Target, a fibronectin type-III domain of human Tie-1: PPVPLAAPRLLTKQSRQLVVSPLVSFSGDGPISTVRLHYRPQDSTMDWSTIVVDPSENVTLMNLRPKTGYSVRVQLSRPGEGGEGAWGPPTLMTTDCPEP

Starting binder, a nanobody: QVQLQESGGGLVQAGGSLRLSCAASGGTSSIGGMGWFRQAPGKEREFVAASFWFIDSTYYADSVRGRFTISRDNAKNTVYLEMNSLKPEDTAVYYCAAQSNNVMAKRSQYAYAFWGQGTQVTVSS

The two are predicted to dock like this:
Amino acid sequence: PPVPLAAPRLLTKQSRQLVVSPLVSFSGDGPISTVRLHYRPQDSTMDWSTIVVDPSENVTLMNLRPKTGYSVRVQLSRPGEGGEGAWGPPTLMTTDCPEP
Amino acid sequence: QVQLQESGGGLVQAGGSLRLSCAASGGTSSIGGMGWFRQAPGKEREFVAASFWFIDSTYYADSVRGRFTISRDNAKNTVYLEMNSLKPEDTAVYYCAAQSNNVMAKRSQYAYAFWGQGTQVTVSS
Repeated sequence: PPVPLAAPRLLTKQSRQLVVSPLVSFSGDGPISTVRLHYRPQDSTMDWSTIVVDPSENVTLMNLRPKTGYSVRVQLSRPGEGGEGAWGPPTLMTTDCPEP
Repeated sequence: QVQLQESGGGLVQAGGSLRLSCAASGGTSSIGGMGWFRQAPGKEREFVAASFWFIDSTYYADSVRGRFTISRDNAKNTVYLEMNSLKPEDTAVYYCAAQSNNVMAKRSQYAYAFWGQGTQVTVSS
């Protein structure tokens, strides 16, 4: 199963949105069929919010709180049974301050 | 709970046109975008088109670009798929689907949280 070697990459940010590139470098065999992305506010005890996407597609996280750090991580999966890999390292992505 | 209802499917000759509708009800304020997928017998479900409210963008699969047009009526929480120059390979069950307003991933069926029951489109040669 694939093991992510990096955290997902932030492409753009706004006060209430983050655009994230979900595919990361990994060890192990491919191809990667899907990516599961987790996010939640930093320092939250809440359950992760989850989205599943194709690896070639960027994800826009919307309706986020302004000036707020979000912990974000991904899990990569190969096709078929037993193809889900380990969770990769989380990274902090922070939304912009609101406009006056 | 959000419910989606498709209509407008049917049988049409190759080269013809159809217009599909998808009306959303129940909790529609939580919807950020709607789109269409299709599944032919023996094939995997594939993306057709989508429209997203707050980003004001539309997107089409390459196989339908120039022939299909997605449009929406925000007051009615309804999207339409105008299908022109239909081909036998367009034959499929067409599903309306919706994403919540918390995320956008244009083509990934896994990002669509709400699904209709589907409407059959058959294009005869």

The site spans target strand residues T34, Y39, I51–V53 and V59–L61, and loop residues Q14, Q17, D54, E57, N58, M62 and N63. The starting binder, the first running best, engages it through CDR3.

Numbering is sequential along each chain, and residues belong to the binder unless marked as the target's. All structures and binding effects here are computed, not measured.

## Round 1

Problem: Rank N to Y at position 102, Y to N at 110 and A to V at 111, together, against the running best: which binds more strongly?

Solution: The running best, by a wide predicted margin. Originally, N102 pairs backbones with target M62, Y110 touches target T34 and V52, and A111 touches target I51. The variant cannot be placed reliably, leaving the cause unclear.

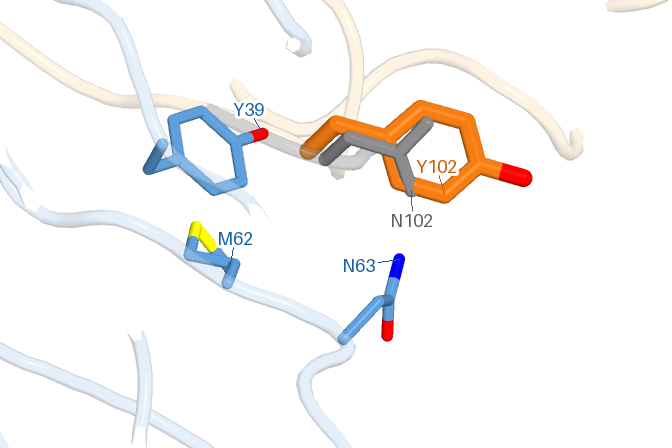
N to Y at position 102, old side chain gray and new orange, with target Y39, M62 and N63 in blue. Here and below, any dashes link polar atoms that lie close in one sampled model; only those that persist from model to model count as bonds in the text.

## Round 2

Problem: Say whether S to L at position 108 raises binding.

Solution: It doesn't; predicted binding falls sharply. S108 hydrogen-bonds to the backbone of target V52 and D54. Leucine is bulkier and lacks a hydroxyl, which may explain why no dependable pose emerges.

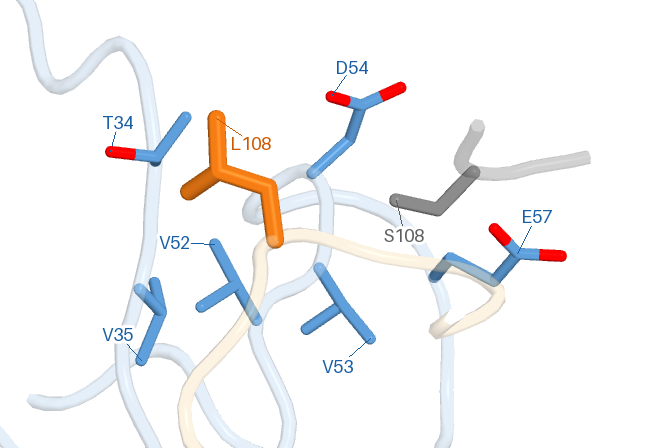
S to L at position 108, overlaid on the earlier pose near target V52 and D54.

## Round 3

Problem: Does N to F at position 101 with N to P at 102 weaken or strengthen association?

Solution: It greatly weakens predicted association, leaving the pose uncertain. The asparagines hydrogen-bond to target N63 and M62. Phenylalanine lacks a polar side chain and proline a backbone NH, so either could disrupt this.

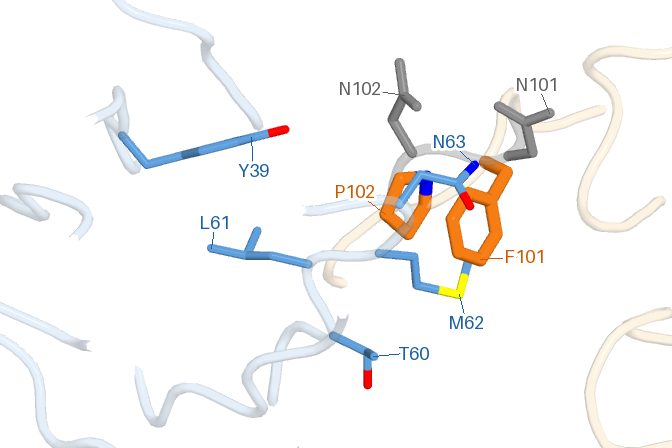
N to F at position 101 and N to P at 102, overlaid near target M62 and N63.

## Round 4

Problem: Which binds more strongly, the running best or N to I at position 101 with S to Y at 108?

Solution: The running best is predicted far stronger. The variant's placement is unresolved, but isoleucine cannot reproduce the side-chain bond to target N63, and tyrosine may crowd target V52–D54.

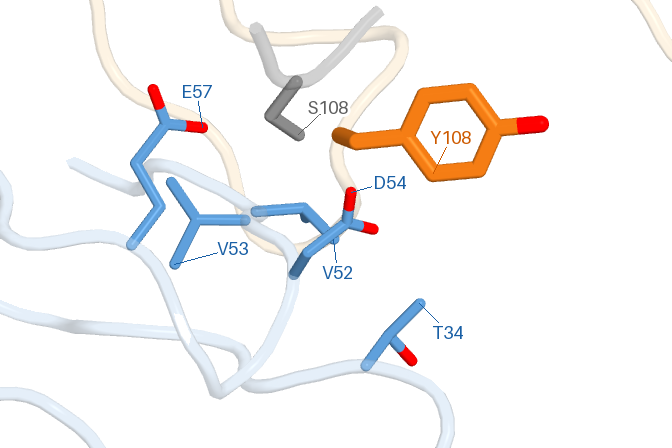
S to Y at position 108, overlaid near target V52–D54.

## Round 5

Problem: Say whether F to Y at position 54 with V to Y at 103 raises binding.

Solution: It does in prediction, and both carry forward. F54 has no steady contact, whereas Y54, in CDR2, rests against target M62. Y103 keeps valine's contact with target I51 and reaches L61, while A111 gains a backbone bond to target V52. Broader hydrophobic packing plausibly helps, though neither substitution is isolated.

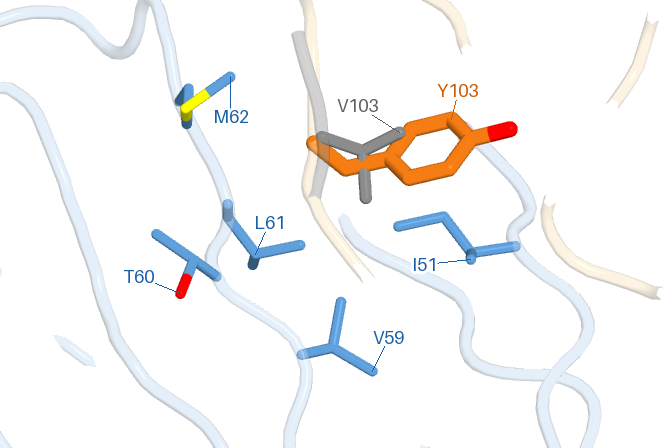
V to Y at position 103, with target I51 and L61.

## Round 6

Problem: Does Y to N at position 54 with S to E at 108 weaken or strengthen association?

Solution: It severely weakens modelled association, with no trustworthy pose. Asparagine removes the ring lying against target M62, and glutamate may be repelled by target D54 and E57.

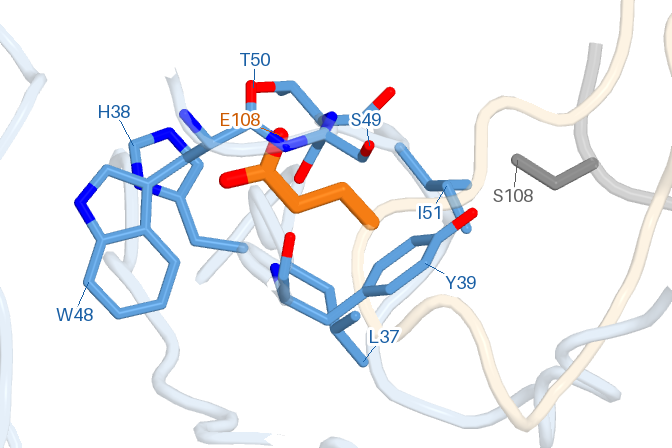
S to E at position 108, overlaid on the earlier pose, with target Y39, W48 and I51.

## Round 7

Problem: Rank Y to H at position 103 with K to R at 106 against the running best.

Solution: The running best is predicted to bind far more strongly. Histidine may cover target I51 and L61 poorly, while K106 bonds to target E57 through backbone that arginine shares. The new contacts are uncertain.

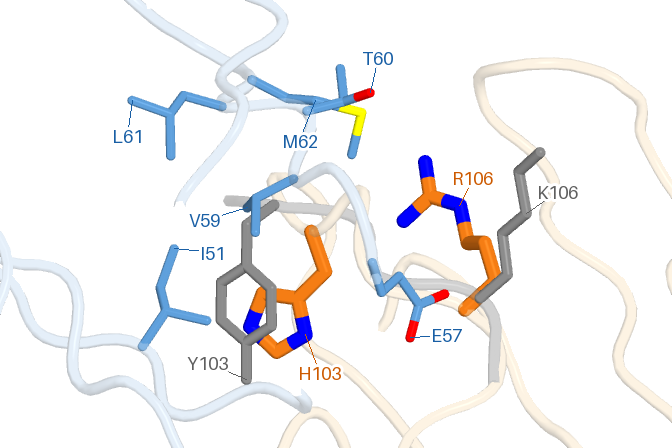
Y to H at position 103 and K to R at 106, overlaid near target I51, E57 and L61.

## Round 8

Problem: Say whether combining N to E at position 102, Y to T at 103 and Y to R at 110 raises binding.

Solution: It doesn't; expected binding drops steeply, without a clear pose. Likely costs include N102's hydrogen bond to target N63 and aromatic packing against target I51, L61, T34 and V52.

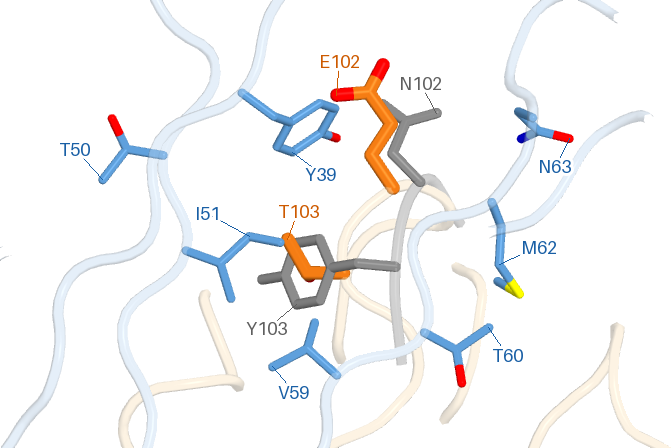
N to E at position 102 and Y to T at 103, overlaid near target I51 and N63.

## Round 9

Problem: Does I to G at position 55 weaken or strengthen association?

Solution: It strengthens predicted association and carries forward. Neither residue steadily touches the target, but neighboring Y54 gains packing and a hydrogen bond with target Q17. Glycine may give CDR2 room or flexibility to settle.

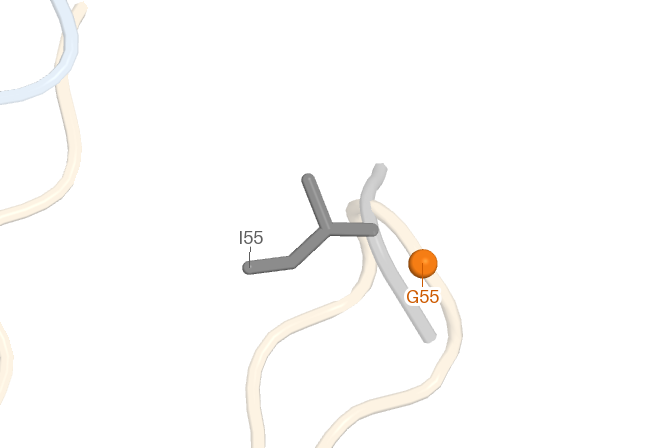
I to G at position 55, with no target residue close enough to draw.

## Round 10

Problem: Rank N to P at position 101, K to I at 106 and R to Y at 107, together, against the running best.

Solution: The running best has much stronger computed binding. The original residues bond through their backbones to target N63 or E57. Proline might distort the loop, but the variant's geometry is too uncertain to tell.

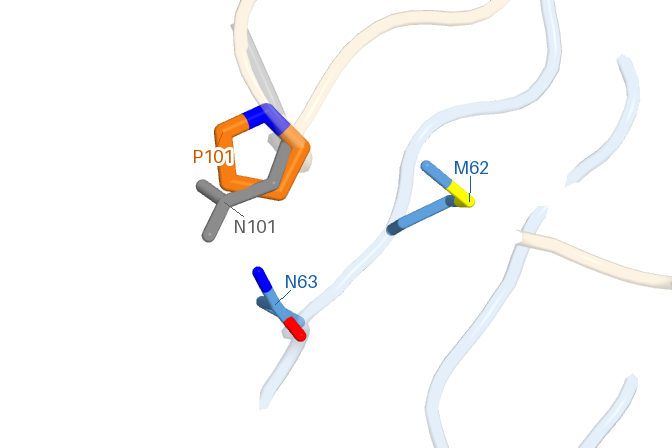
N to P at position 101, overlaid near target M62 and N63.

## Round 11

Problem: Say whether K to I at position 106 alone raises binding.

Solution: It doesn't; predicted binding is far lower. The backbone bond to target E57 survives, but A105 loses contact with target E57, S108 with target D54, and Y110 with target T34. This suggests the loop shifts in this sequence context.

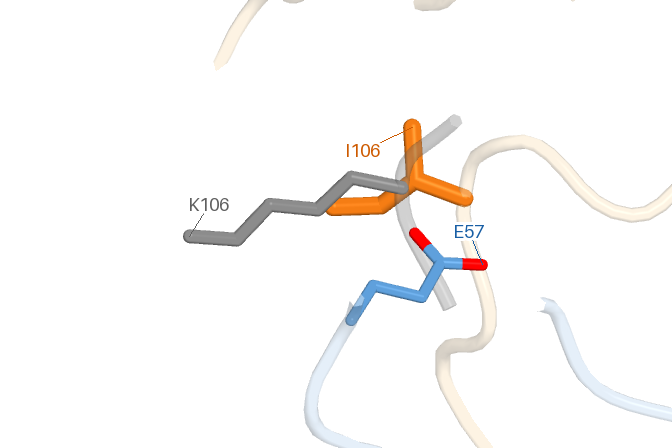
K to I at position 106, with target E57.

## Round 12

Problem: Does combining Y to D at position 54, N to T at 101 and Y to G at 103 weaken or strengthen association?

Solution: It greatly weakens computed association, and no convincing pose remains. Removing the rings that meet target Q17, M62 and I51 probably hurts; the fate of position 101's bond to target N63 is unknown.

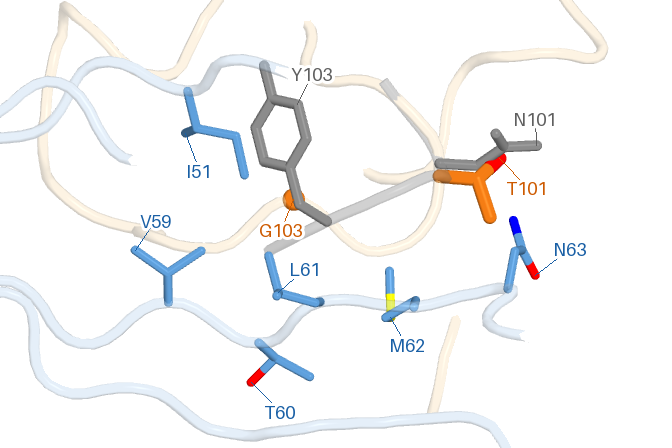
Y to G at position 103 and N to T at 101, overlaid near target I51 and N63.

## Round 13

Problem: Which binds more strongly, the running best or N to P at position 101 with K to I at 106?

Solution: Predictions heavily favor the running best. Backbone bonds to target N63 and E57 cannot be traced in the variant. Since I106 alone is already costly, proline's share is unclear.

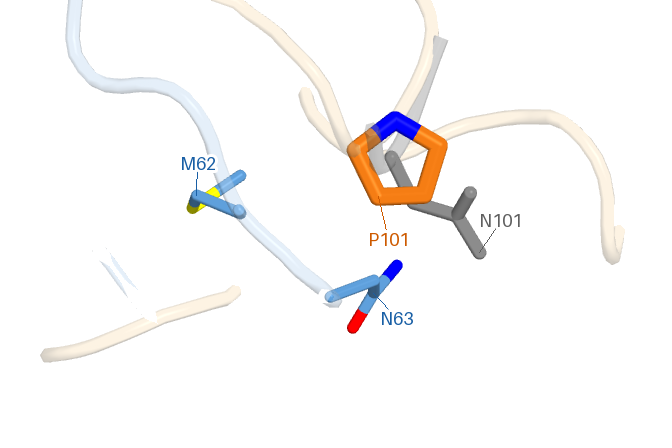
N to P at position 101, overlaid beside target M62 and N63.

## Round 14

Problem: Say whether A to S at position 105 with A to G at 111 raises binding.

Solution: It doesn't; modelled binding falls sharply. S105 trades packing for a hydrogen bond with target E57, while G111 only grazes target V52, its former backbone partner. S108 loses target V53 and D54, and Y110 loses target T34. This loosening apparently outweighs Y103's added packing against target V59 and L61.

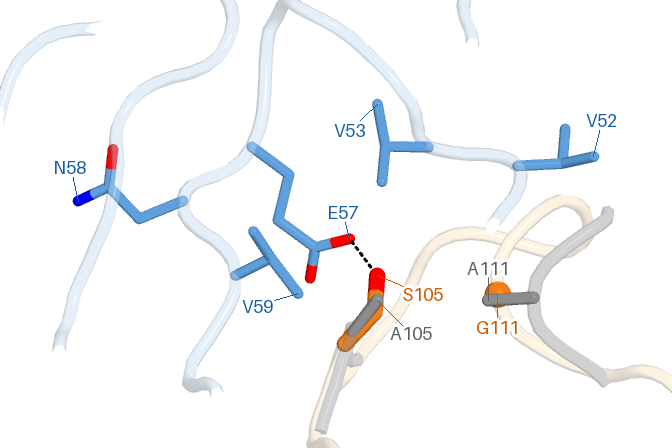
A to S at position 105 and A to G at 111, with target V52 and E57.

## Round 15

Problem: Does combining N to I at position 101, Y to N at 103 and R to T at 107 weaken or strengthen association?

Solution: It weakens predicted association drastically. Losing the ring against target I51 may contribute; without a reliable pose, the backbone bonds to target N63 and E57 cannot be assessed.

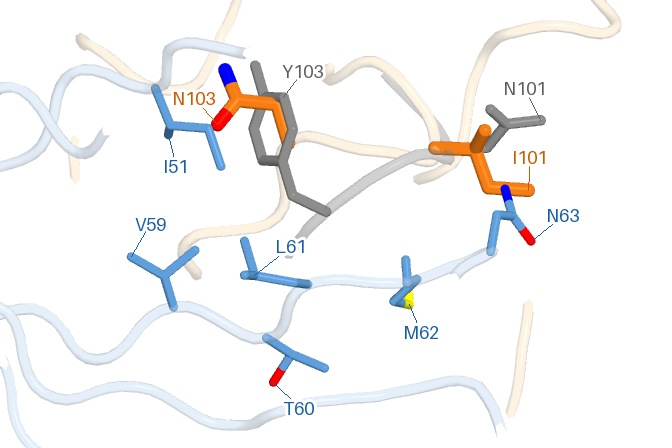
Y to N at position 103 and N to I at 101, overlaid near target I51 and N63.

## Round 16

Problem: Rank R to Y at position 107 against the running best.

Solution: The running best is predicted to bind much more strongly. Tyrosine keeps the backbone bond to target E57 and adds packing there. However, A105 loses its packing on that residue, and S108 loses bonds to target D54 and E57, apparently the greater cost.

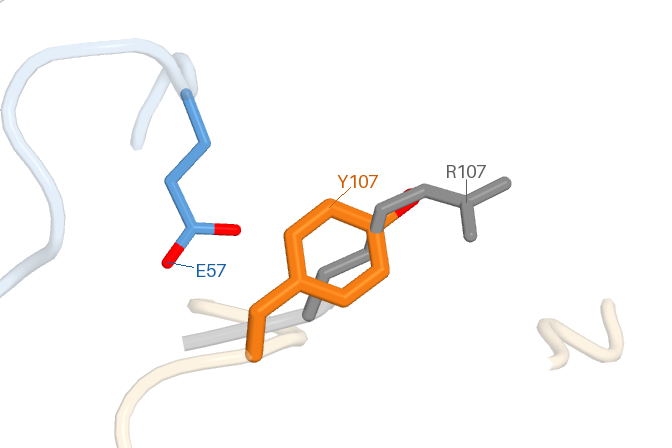
R to Y at position 107, with target E57.

## Round 17

Problem: Say whether Y to T at position 110 raises binding.

Solution: It doesn't; expected binding plunges and the pose becomes uncertain. Y110 lies across target T34 and V52–D54, a surface threonine is probably too short to cover.

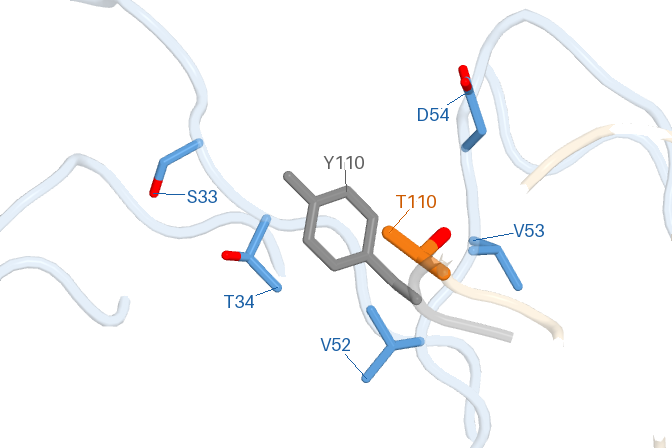
Y to T at position 110, with target T34 and V52–D54.

## Round 18

Problem: Does combining K to I at position 106, R to Y at 107 and Q to R at 109 weaken or strengthen association?

Solution: It strengthens predicted association, and all three are kept. Positions 106 and 107 retain their backbone bonds to target E57, which gains packing from Y107 and a hydrogen bond from S108. M104 and A105 lose packing against target T60 and E57, respectively.

I106 and Y107 each cost S108 its bond to target D54 when introduced alone, yet here it survives. Position 109 has no steady contact before or after, so contacts don't fully explain the reversal. Arginine might complement the acidic target loop, but is never tested alone.

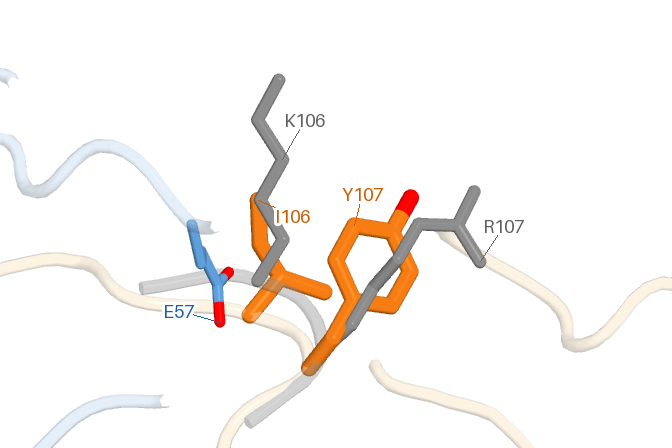
R to Y at position 107 and K to I at 106, with target E57.

## What the target wants

The overall best, from round 18, is predicted to bind far better than the start: QVQLQESGGGLVQAGGSLRLSCAASGGTSSIGGMGWFRQAPGKEREFVAASFWYGDSTYYADSVRGRFTISRDNAKNTVYLEMNSLKPEDTAVYYCAAQSNNYMAIYSRYAYAFWGQGTQVTVSS

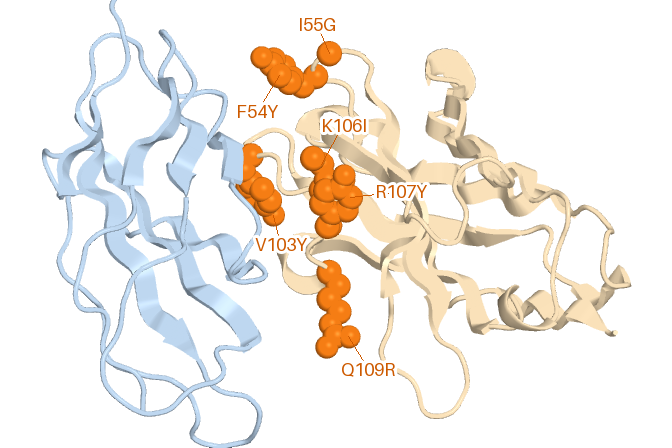
The final complex, target pale blue and binder pale orange, with side chains that differ from the start as orange spheres.

The predictions favor a CDR3 that pairs backbones with the target: N102 with target M62, M104 with target T60 and A111 with target V52. Around these bonds, they favor tyrosines for packing: Y54 against target Q17 and M62, Y103 against target I51 and L61, and Y110 against target T34 and V52. Position 108 suits a small, hydrogen-bonding serine, and position 55 a glycine. I106, Y107 and R109 are favored as a set.

The predictions argue against bulk at 108, shrinking Y110, or introducing I106 or Y107 alone. Smaller residues at 103, replacements at 101 or 102 and glycine at 111 also look risky, although they appear only alongside other substitutions.